The target was the heat shock protein Hsp90 activator from Acidomonas methanolica.

Target sequence: MHERSATILIKAPHTVVWDALTSPSQIERYFFGTKLTTDWLIDSPMTFRGDYQGKTYEDRGTVLTFDPPTGLSYSYWSSFSGTEDLPATRLIIRYVLERFLHELNR

Starting minibinder sequence: PRYLYRPASPNASLFIRVHRGDDEGSDREEFLREASRRAPSVPGAIVSLSPRIDGDDPELVERALELQVRLFERLAEALR

Folding the sequences together gives this model.
């Protein structure tokens, strides 16, 4: 098992960020035109369709957790990964979202 | 605390810290304090992200993290 992590502060309301992370129309804007299909139901399939260098692609996922507006996770297989789509070759993508309220106390 | 990656261009709307695998909660608090000092005091959102793989493919996880960082940079730009 391998894992990396990052912490990101975005100066926007947490509800706006949550929408950007979960809404297919928002995702298309920043994810290079990728079209996400999902109902965010646990265990349901997800597809990520797009175009890279003139070729269409379809990456696949499965919703694992969905707890709006604070967290989500899904499994993800990319056609660019160089692997077959198997449970052990899928990434697990996880976001946890928090409000940033306490930076004024000086 | 040590960082494996720093944002190429700090944005008033976005500040990113990529953690080493053994980072502590004190690293998060220090990061938030420094980000607050550099940017105006406006409520925001903290996103913790942690791509992982159960198999033995650390390079795939690294590529995933790099893509996610890039996507968050684009997301922040789109929110302006």
């Amino acid at each position: 098992m391998h894992e990396r992590s990052a912490t990101i502060l975005i100066k926007a309301p947490h509800t706006v960020v949550w929408d950007a992370l979960t809404s297919p129309s928002q995702i298309e804007r920043y994810f290079f035109g990728t079209k996400l299909t999902t109902d965010w139901l646990i265990d349901s399939p997800m597809t990520f369709r797009g175009d890279y260098q003139g070729k269409t692609y379809e990456d696949r996922g499965t919703v694992l957790t969905f707890d709006p507006p604070t967290g989500l996770s899904y499994s993800y297989w990319s056609s660019f990964s160089g692997t077959e789509d198997l449970p052990a070759t899928r990434l697990i993508i996880r976001y946890v979202l928090e409000r940033f309220l306490h930076e004024l106390n000086r | 605390p040590r960082y494996l990656y720093r944002p190429a261009s700090p944005n008033a709307s976005l500040f990113i810290r990529v953690h080493r695998g053994d980072d502590e909660g004190s690293d998060r608090e220090e990061f938030l304090r420094e980000a607050s000092r550099r940017a105006p005091s406006v409520p925001g959102a903290i996103v913790s992200l942690s791509p992982r793989i159960d198999g033995d493919d650390p390079e795939l996880v690294e590529r995933a993290l790099e893509l996610q960082v890039r996507l968050f940079e684009r997301l922040a730009e789109a929110l302006r």

All structures and outcomes described here were computed predictions, not laboratory measurements.

The first mutant carried R63->S in the binder's second helix, where the arginine had no lasting contact with the target. Predicted affinity was essentially unchanged, and the starting design remained the best design so far. Serine made no steady contact either, which probably explained the indifference.

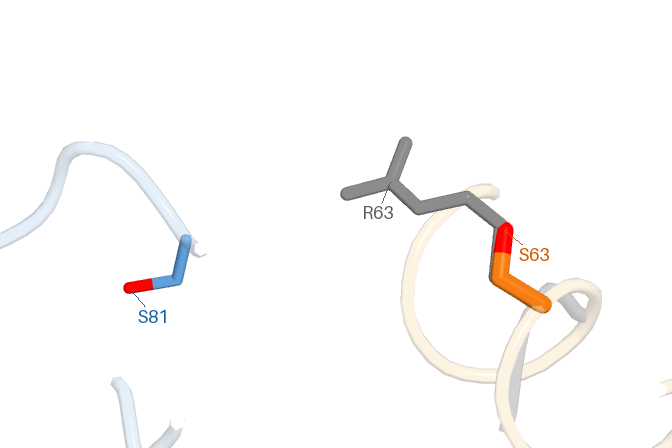
Binder swap R63->S near target S81, with the old side chain in gray, the new one in orange and the target in blue. In every panel, a dashed line is a polar contact in that particular model; a bond that most other predictions lack is treated as absent in the text.

The swap S48->D lay in the binder's second strand, where serine shared a backbone hydrogen bond with target V96. The calculation favored this mutant, and it became the best design so far. Aspartate kept the backbone bond and added a hydrogen bond to target T7, while binder Q68 moved its packing from target I93 to Y95. The added bond may have outweighed the cost of placing a negative charge near target E98.

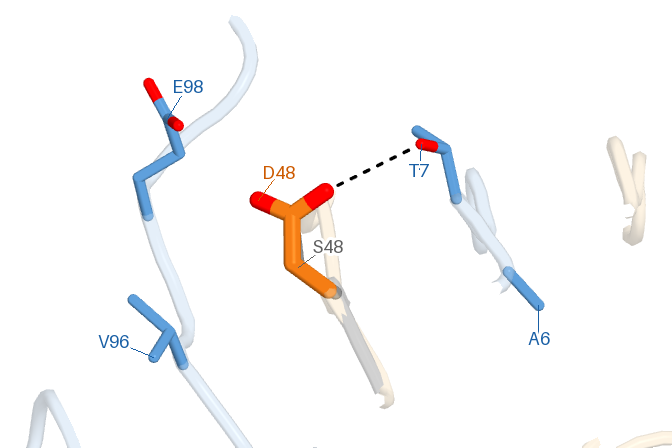
Binder swap S48->D with target A6, T7, V96 and E98.

With D48 in place, E62->N replaced a second-helix glutamate that formed a salt bridge with target R4. Predicted affinity held level, so the swap was not kept. Asparagine hydrogen-bonded to the same arginine, although contacts with target K11 and L91 were lost elsewhere. A neutral polar partner apparently served R4 about as well as a charged one.

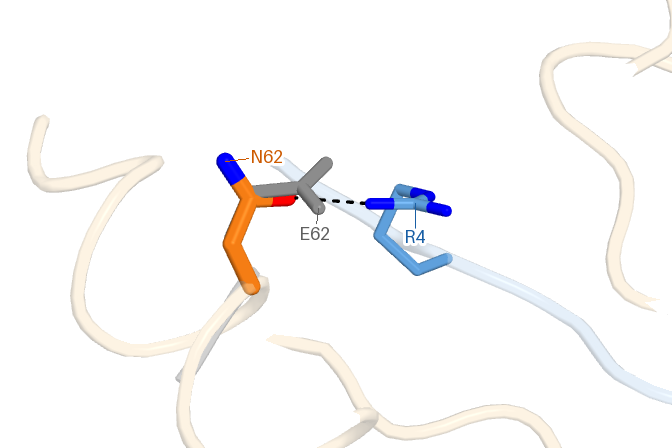
Binder swap E62->N with target R4.

In V47->D, the original valine sat in the second strand, bonded through its backbone to target I8 and resting against target Y95 and L97. Predicted affinity decreased sharply, and the mutant was dropped. The binder took up a different pose, in which aspartate had no stable partner. Burying a charge among hydrophobic side chains means stripping away its water, which was probably too costly here.

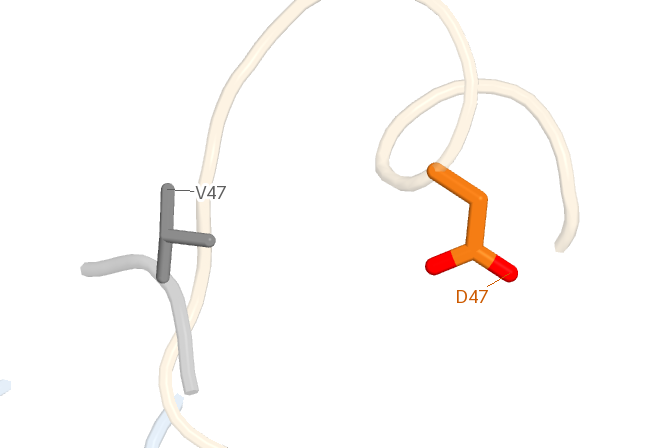
Binder swap V47->D, with the old binder laid onto the new pose and no target residue near enough to draw.

Farther along that strand, R52->E replaced an arginine that lay against target E3 and I92 and shared a backbone hydrogen bond with I92. This mutant was strongly disfavored by the calculation and was discarded. The binder could no longer be placed reliably, so no new contacts could be read. One plausible cause was repulsion between the glutamate and target E3, where arginine had offered an opposite charge.

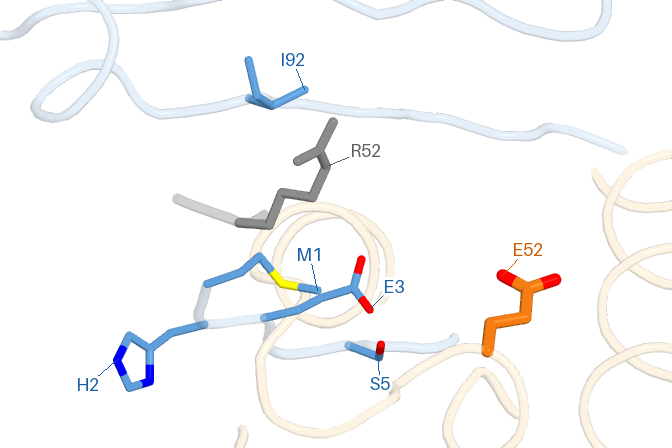
Binder swap R52->E, with the mutant laid onto the earlier design's pose beside target M1, H2, E3, S5 and I92.

The next mutant, R74->D, altered a second-helix arginine that touched target Y30 and F32 and hydrogen-bonded to the Y30 backbone. The calculation showed no real preference, and arginine stayed. Aspartate retained only the packing against Y30. Other contacts with target R29 and F32 also lapsed, but binder L60, L67 and R70 now met target S81, F31 and F32, respectively, perhaps making up the difference.

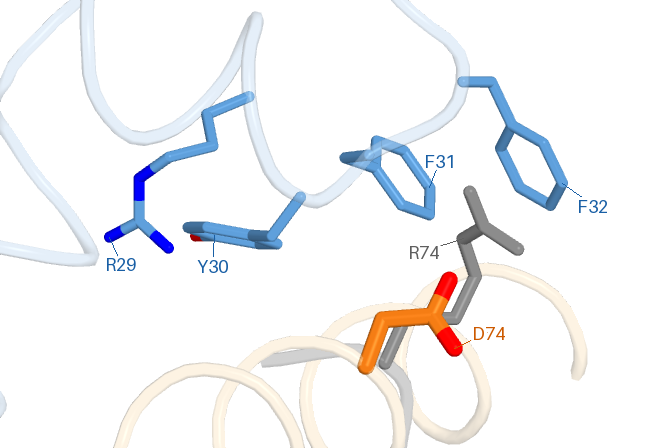
Binder swap R74->D with target R29, Y30, F31 and F32.

In a binder loop, A39->D replaced an alanine that leaned on target K11. A large decrease in predicted affinity followed, and the swap was rejected. Aspartate formed no steady contact, even with that lysine. The pose shifted, and binder S13 and R17 lost their backbone bonds to target K11 and T7. The larger, charged side chain may have unsettled the loop and, through it, the pairing of the first strand.

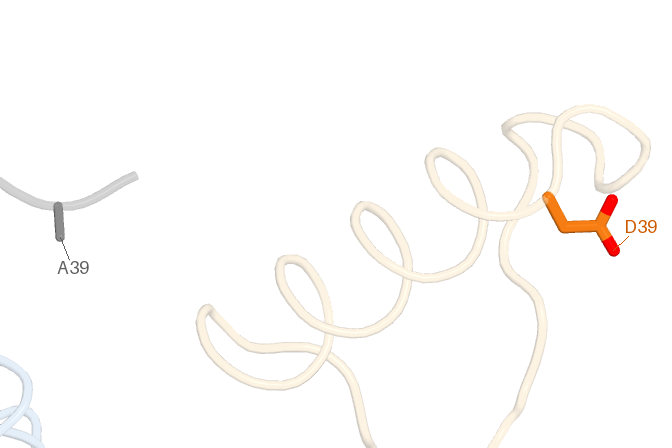
Binder swap A39->D, with the old binder superimposed on the new pose and no target residue within drawing range.

The swap V47->Y returned to the second-strand valine that packed against target Y95 and L97 and paired with target I8. The calculation heavily disfavored it, so valine was retained. The binder again adopted another pose, leaving tyrosine without a lasting contact. Taken with the aspartate result, this suggested a snug hydrophobic site that accepted neither a charge nor a bulky ring with a polar tip.

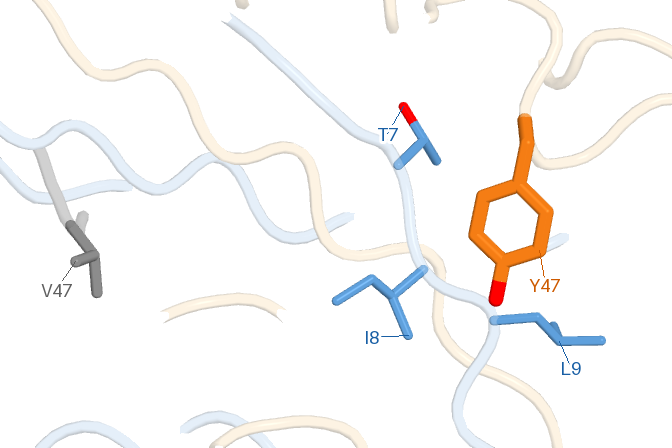
Binder swap V47->Y with target T7, I8 and L9, the old binder laid onto the new pose.

In the first strand, V18->F enlarged a valine that only grazed target R4, S5 and A6. Predicted affinity barely moved, and the best design so far stood. Phenylalanine packed against target A6, while binder V42 lost a hydrogen bond to target K11. The position seemed to have room for a ring but little to offer it.

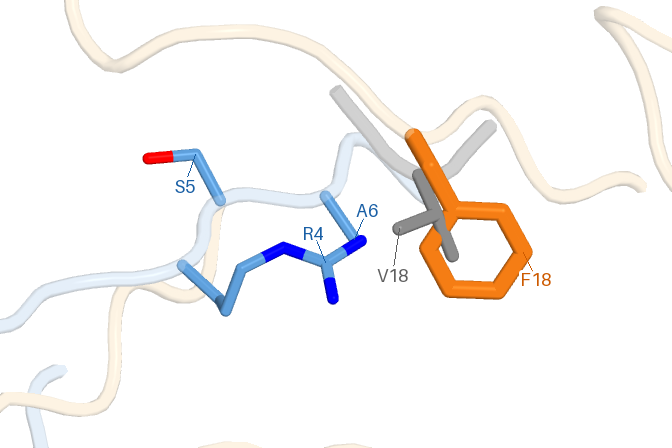
Binder swap V18->F with target R4, S5 and A6.

The mutant L49->H changed a second-strand leucine that paired with the backbone of target A6 and nestled against target A6, I8 and Y95. Predicted affinity decreased, and the swap was set aside. In a different pose, histidine paired with the backbone of target S5, touched S5, A6 and T7, and hydrogen-bonded to T7. Those contacts apparently could not replace leucine's hydrophobic packing.

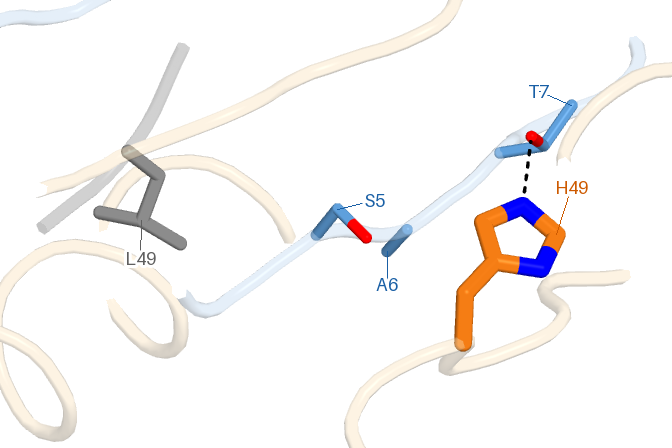
Binder swap L49->H with target S5, A6 and T7, the old binder laid onto the new pose.

Also in the second strand, P51->V replaced a proline that shared a backbone hydrogen bond with target R4. Predicted affinity increased, making this mutant, with both D48 and V51, the best design so far. Valine kept the same bond, so its own contacts did not explain the gain. Elsewhere, binder H19 gained hydrogen bonds to target R4 and T7, and binder R28 met T7, while some packing against target E3 and R90 was lost. Valine suits strands better than proline does, and a more regular strand may have helped its neighbors settle.

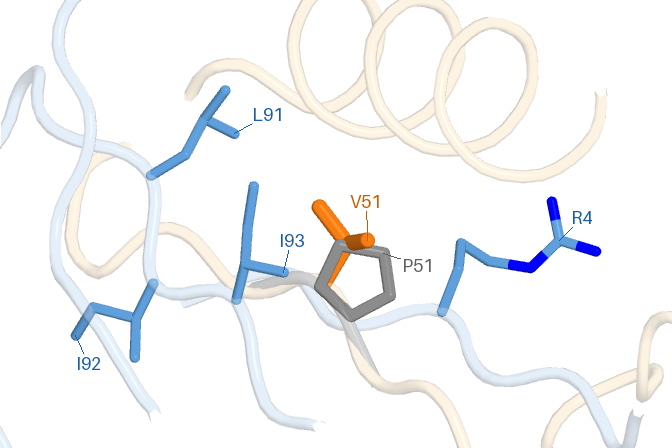
Binder swap P51->V with target R4, L91, I92 and I93.

On that background, F15->M exchanged a first-strand phenylalanine that met target L9 through both packing and a backbone hydrogen bond. The calculation rated the two designs about equally, and phenylalanine stayed. Methionine preserved both interactions, suggesting that a flexible hydrophobic chain could do the ring's job.

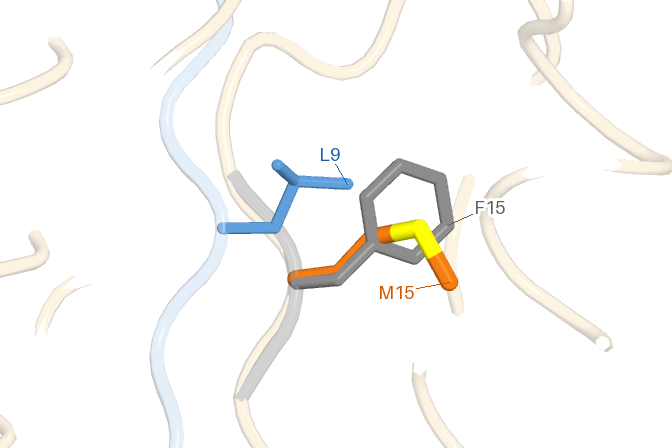
Binder swap F15->M with target L9.

The swap P43->D fell in the loop before the second strand, where proline lightly brushed target K11, A12, P13 and F100. It left predicted affinity much as it was and was not carried forward. Aspartate rested against target P13. This peripheral position probably let the charge remain in water.

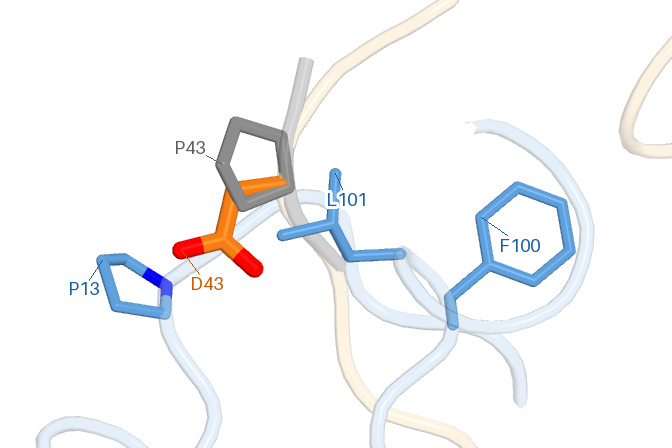
Binder swap P43->D with target P13, F100 and L101.

In the first helix, E24->R reversed the charge of a glutamate with no persistent target contact. No appreciable change in predicted affinity resulted, so glutamate remained. Arginine reached target S5, but touching a small polar residue with a long, flexible side chain likely added little.

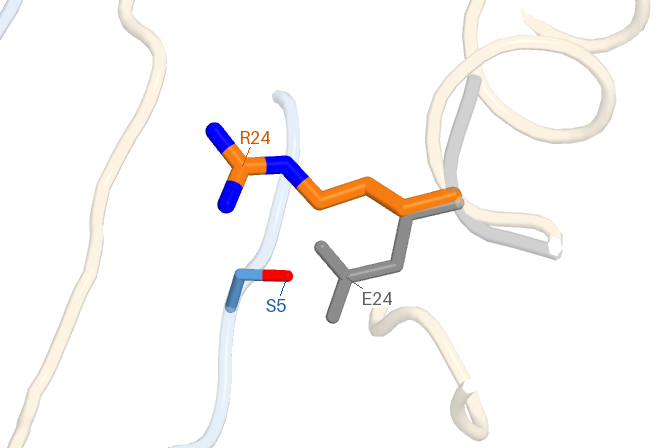
Binder swap E24->R with target S5.

Near the start of the second strand, A45->F replaced an alanine that bonded to the backbone of target I10 and tucked against target H14 and V17. The mutant was disfavored by the calculation and was not kept. Phenylalanine held on to I10 and H14 but traded V17 for target E98 and R99. Despite some added packing elsewhere, binder H19 and D48 lost hydrogen bonds to target T7. The ring was probably too large for the space beside V17 and nudged the strands.

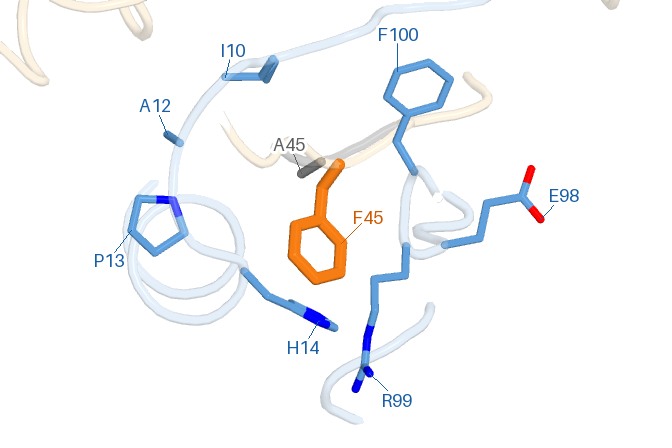
Binder swap A45->F with target I10, A12, P13, H14, E98, R99 and F100.

The mutant L49->D revisited the second-strand leucine, which now packed against target I8 and Y95 and still paired with target A6. Predicted affinity decreased steeply, and leucine was retained. Aspartate paired with the backbone of target I8 instead, while binder V51 took over the contacts with target A6 and Y95. The strand had thus slid by two residues, and binder S13 and H19 lost hydrogen bonds to the target. As with histidine, the likely cause was a polar side chain unsuited to a hydrophobic site.

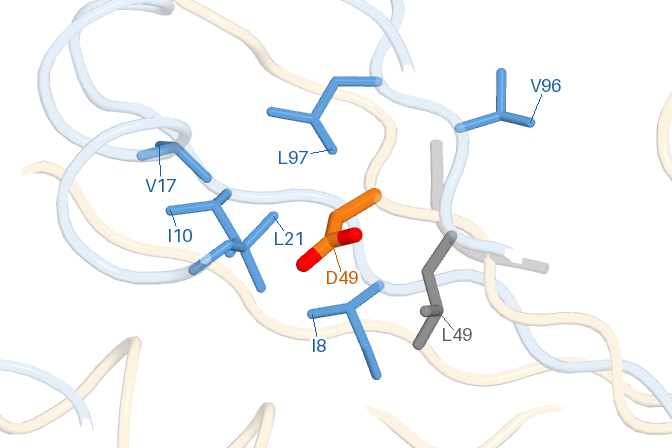
Binder swap L49->D with target I8, I10, V17, L21, V96 and L97, the old binder laid onto the new pose.

The best design overall combined S48->D and P51->V, and the calculation strongly favored it over the starting design.

Final sequence: PRYLYRPASPNASLFIRVHRGDDEGSDREEFLREASRRAPSVPGAIVDLSVRIDGDDPELVERALELQVRLFERLAEALR

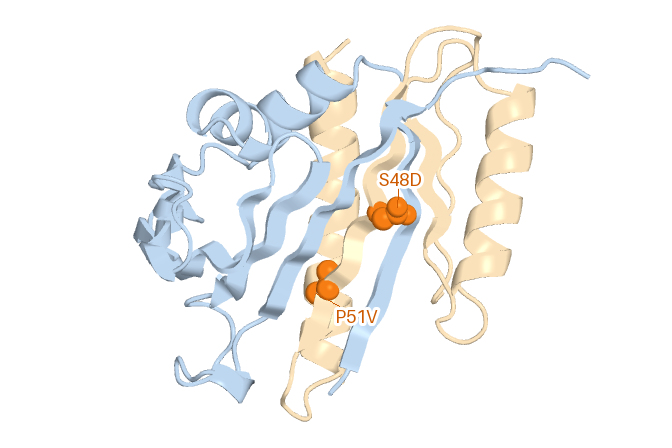
The whole final complex, with the target in pale blue, the binder in pale orange and the side chains from S48->D and P51->V as orange spheres.

The predictions favored a binder whose second strand, G44 to I53, paired with target strands on both sides. Along it, they preferred a small side chain at 45, aliphatic ones at 47 and 49, aspartate at 48 within reach of target T7, valine over proline at 51, and arginine over glutamate at 52, beside target E3. The binder's first strand added backbone pairing, and its second helix laid L71, F72 and L75 against a hydrophobic target surface that included L21, Y30 and Y95, although those helix residues were never swapped.

The calculation disfavored aspartate or tyrosine at binder position 47, polar or charged residues at 49, a bulky ring at 45, and negative charge at 39 or 52. It was largely indifferent to the swaps tried at 15, 18, 24, 43, 62, 63 and 74. Above all, the predictions favored side chains that kept the second strand in register with the target.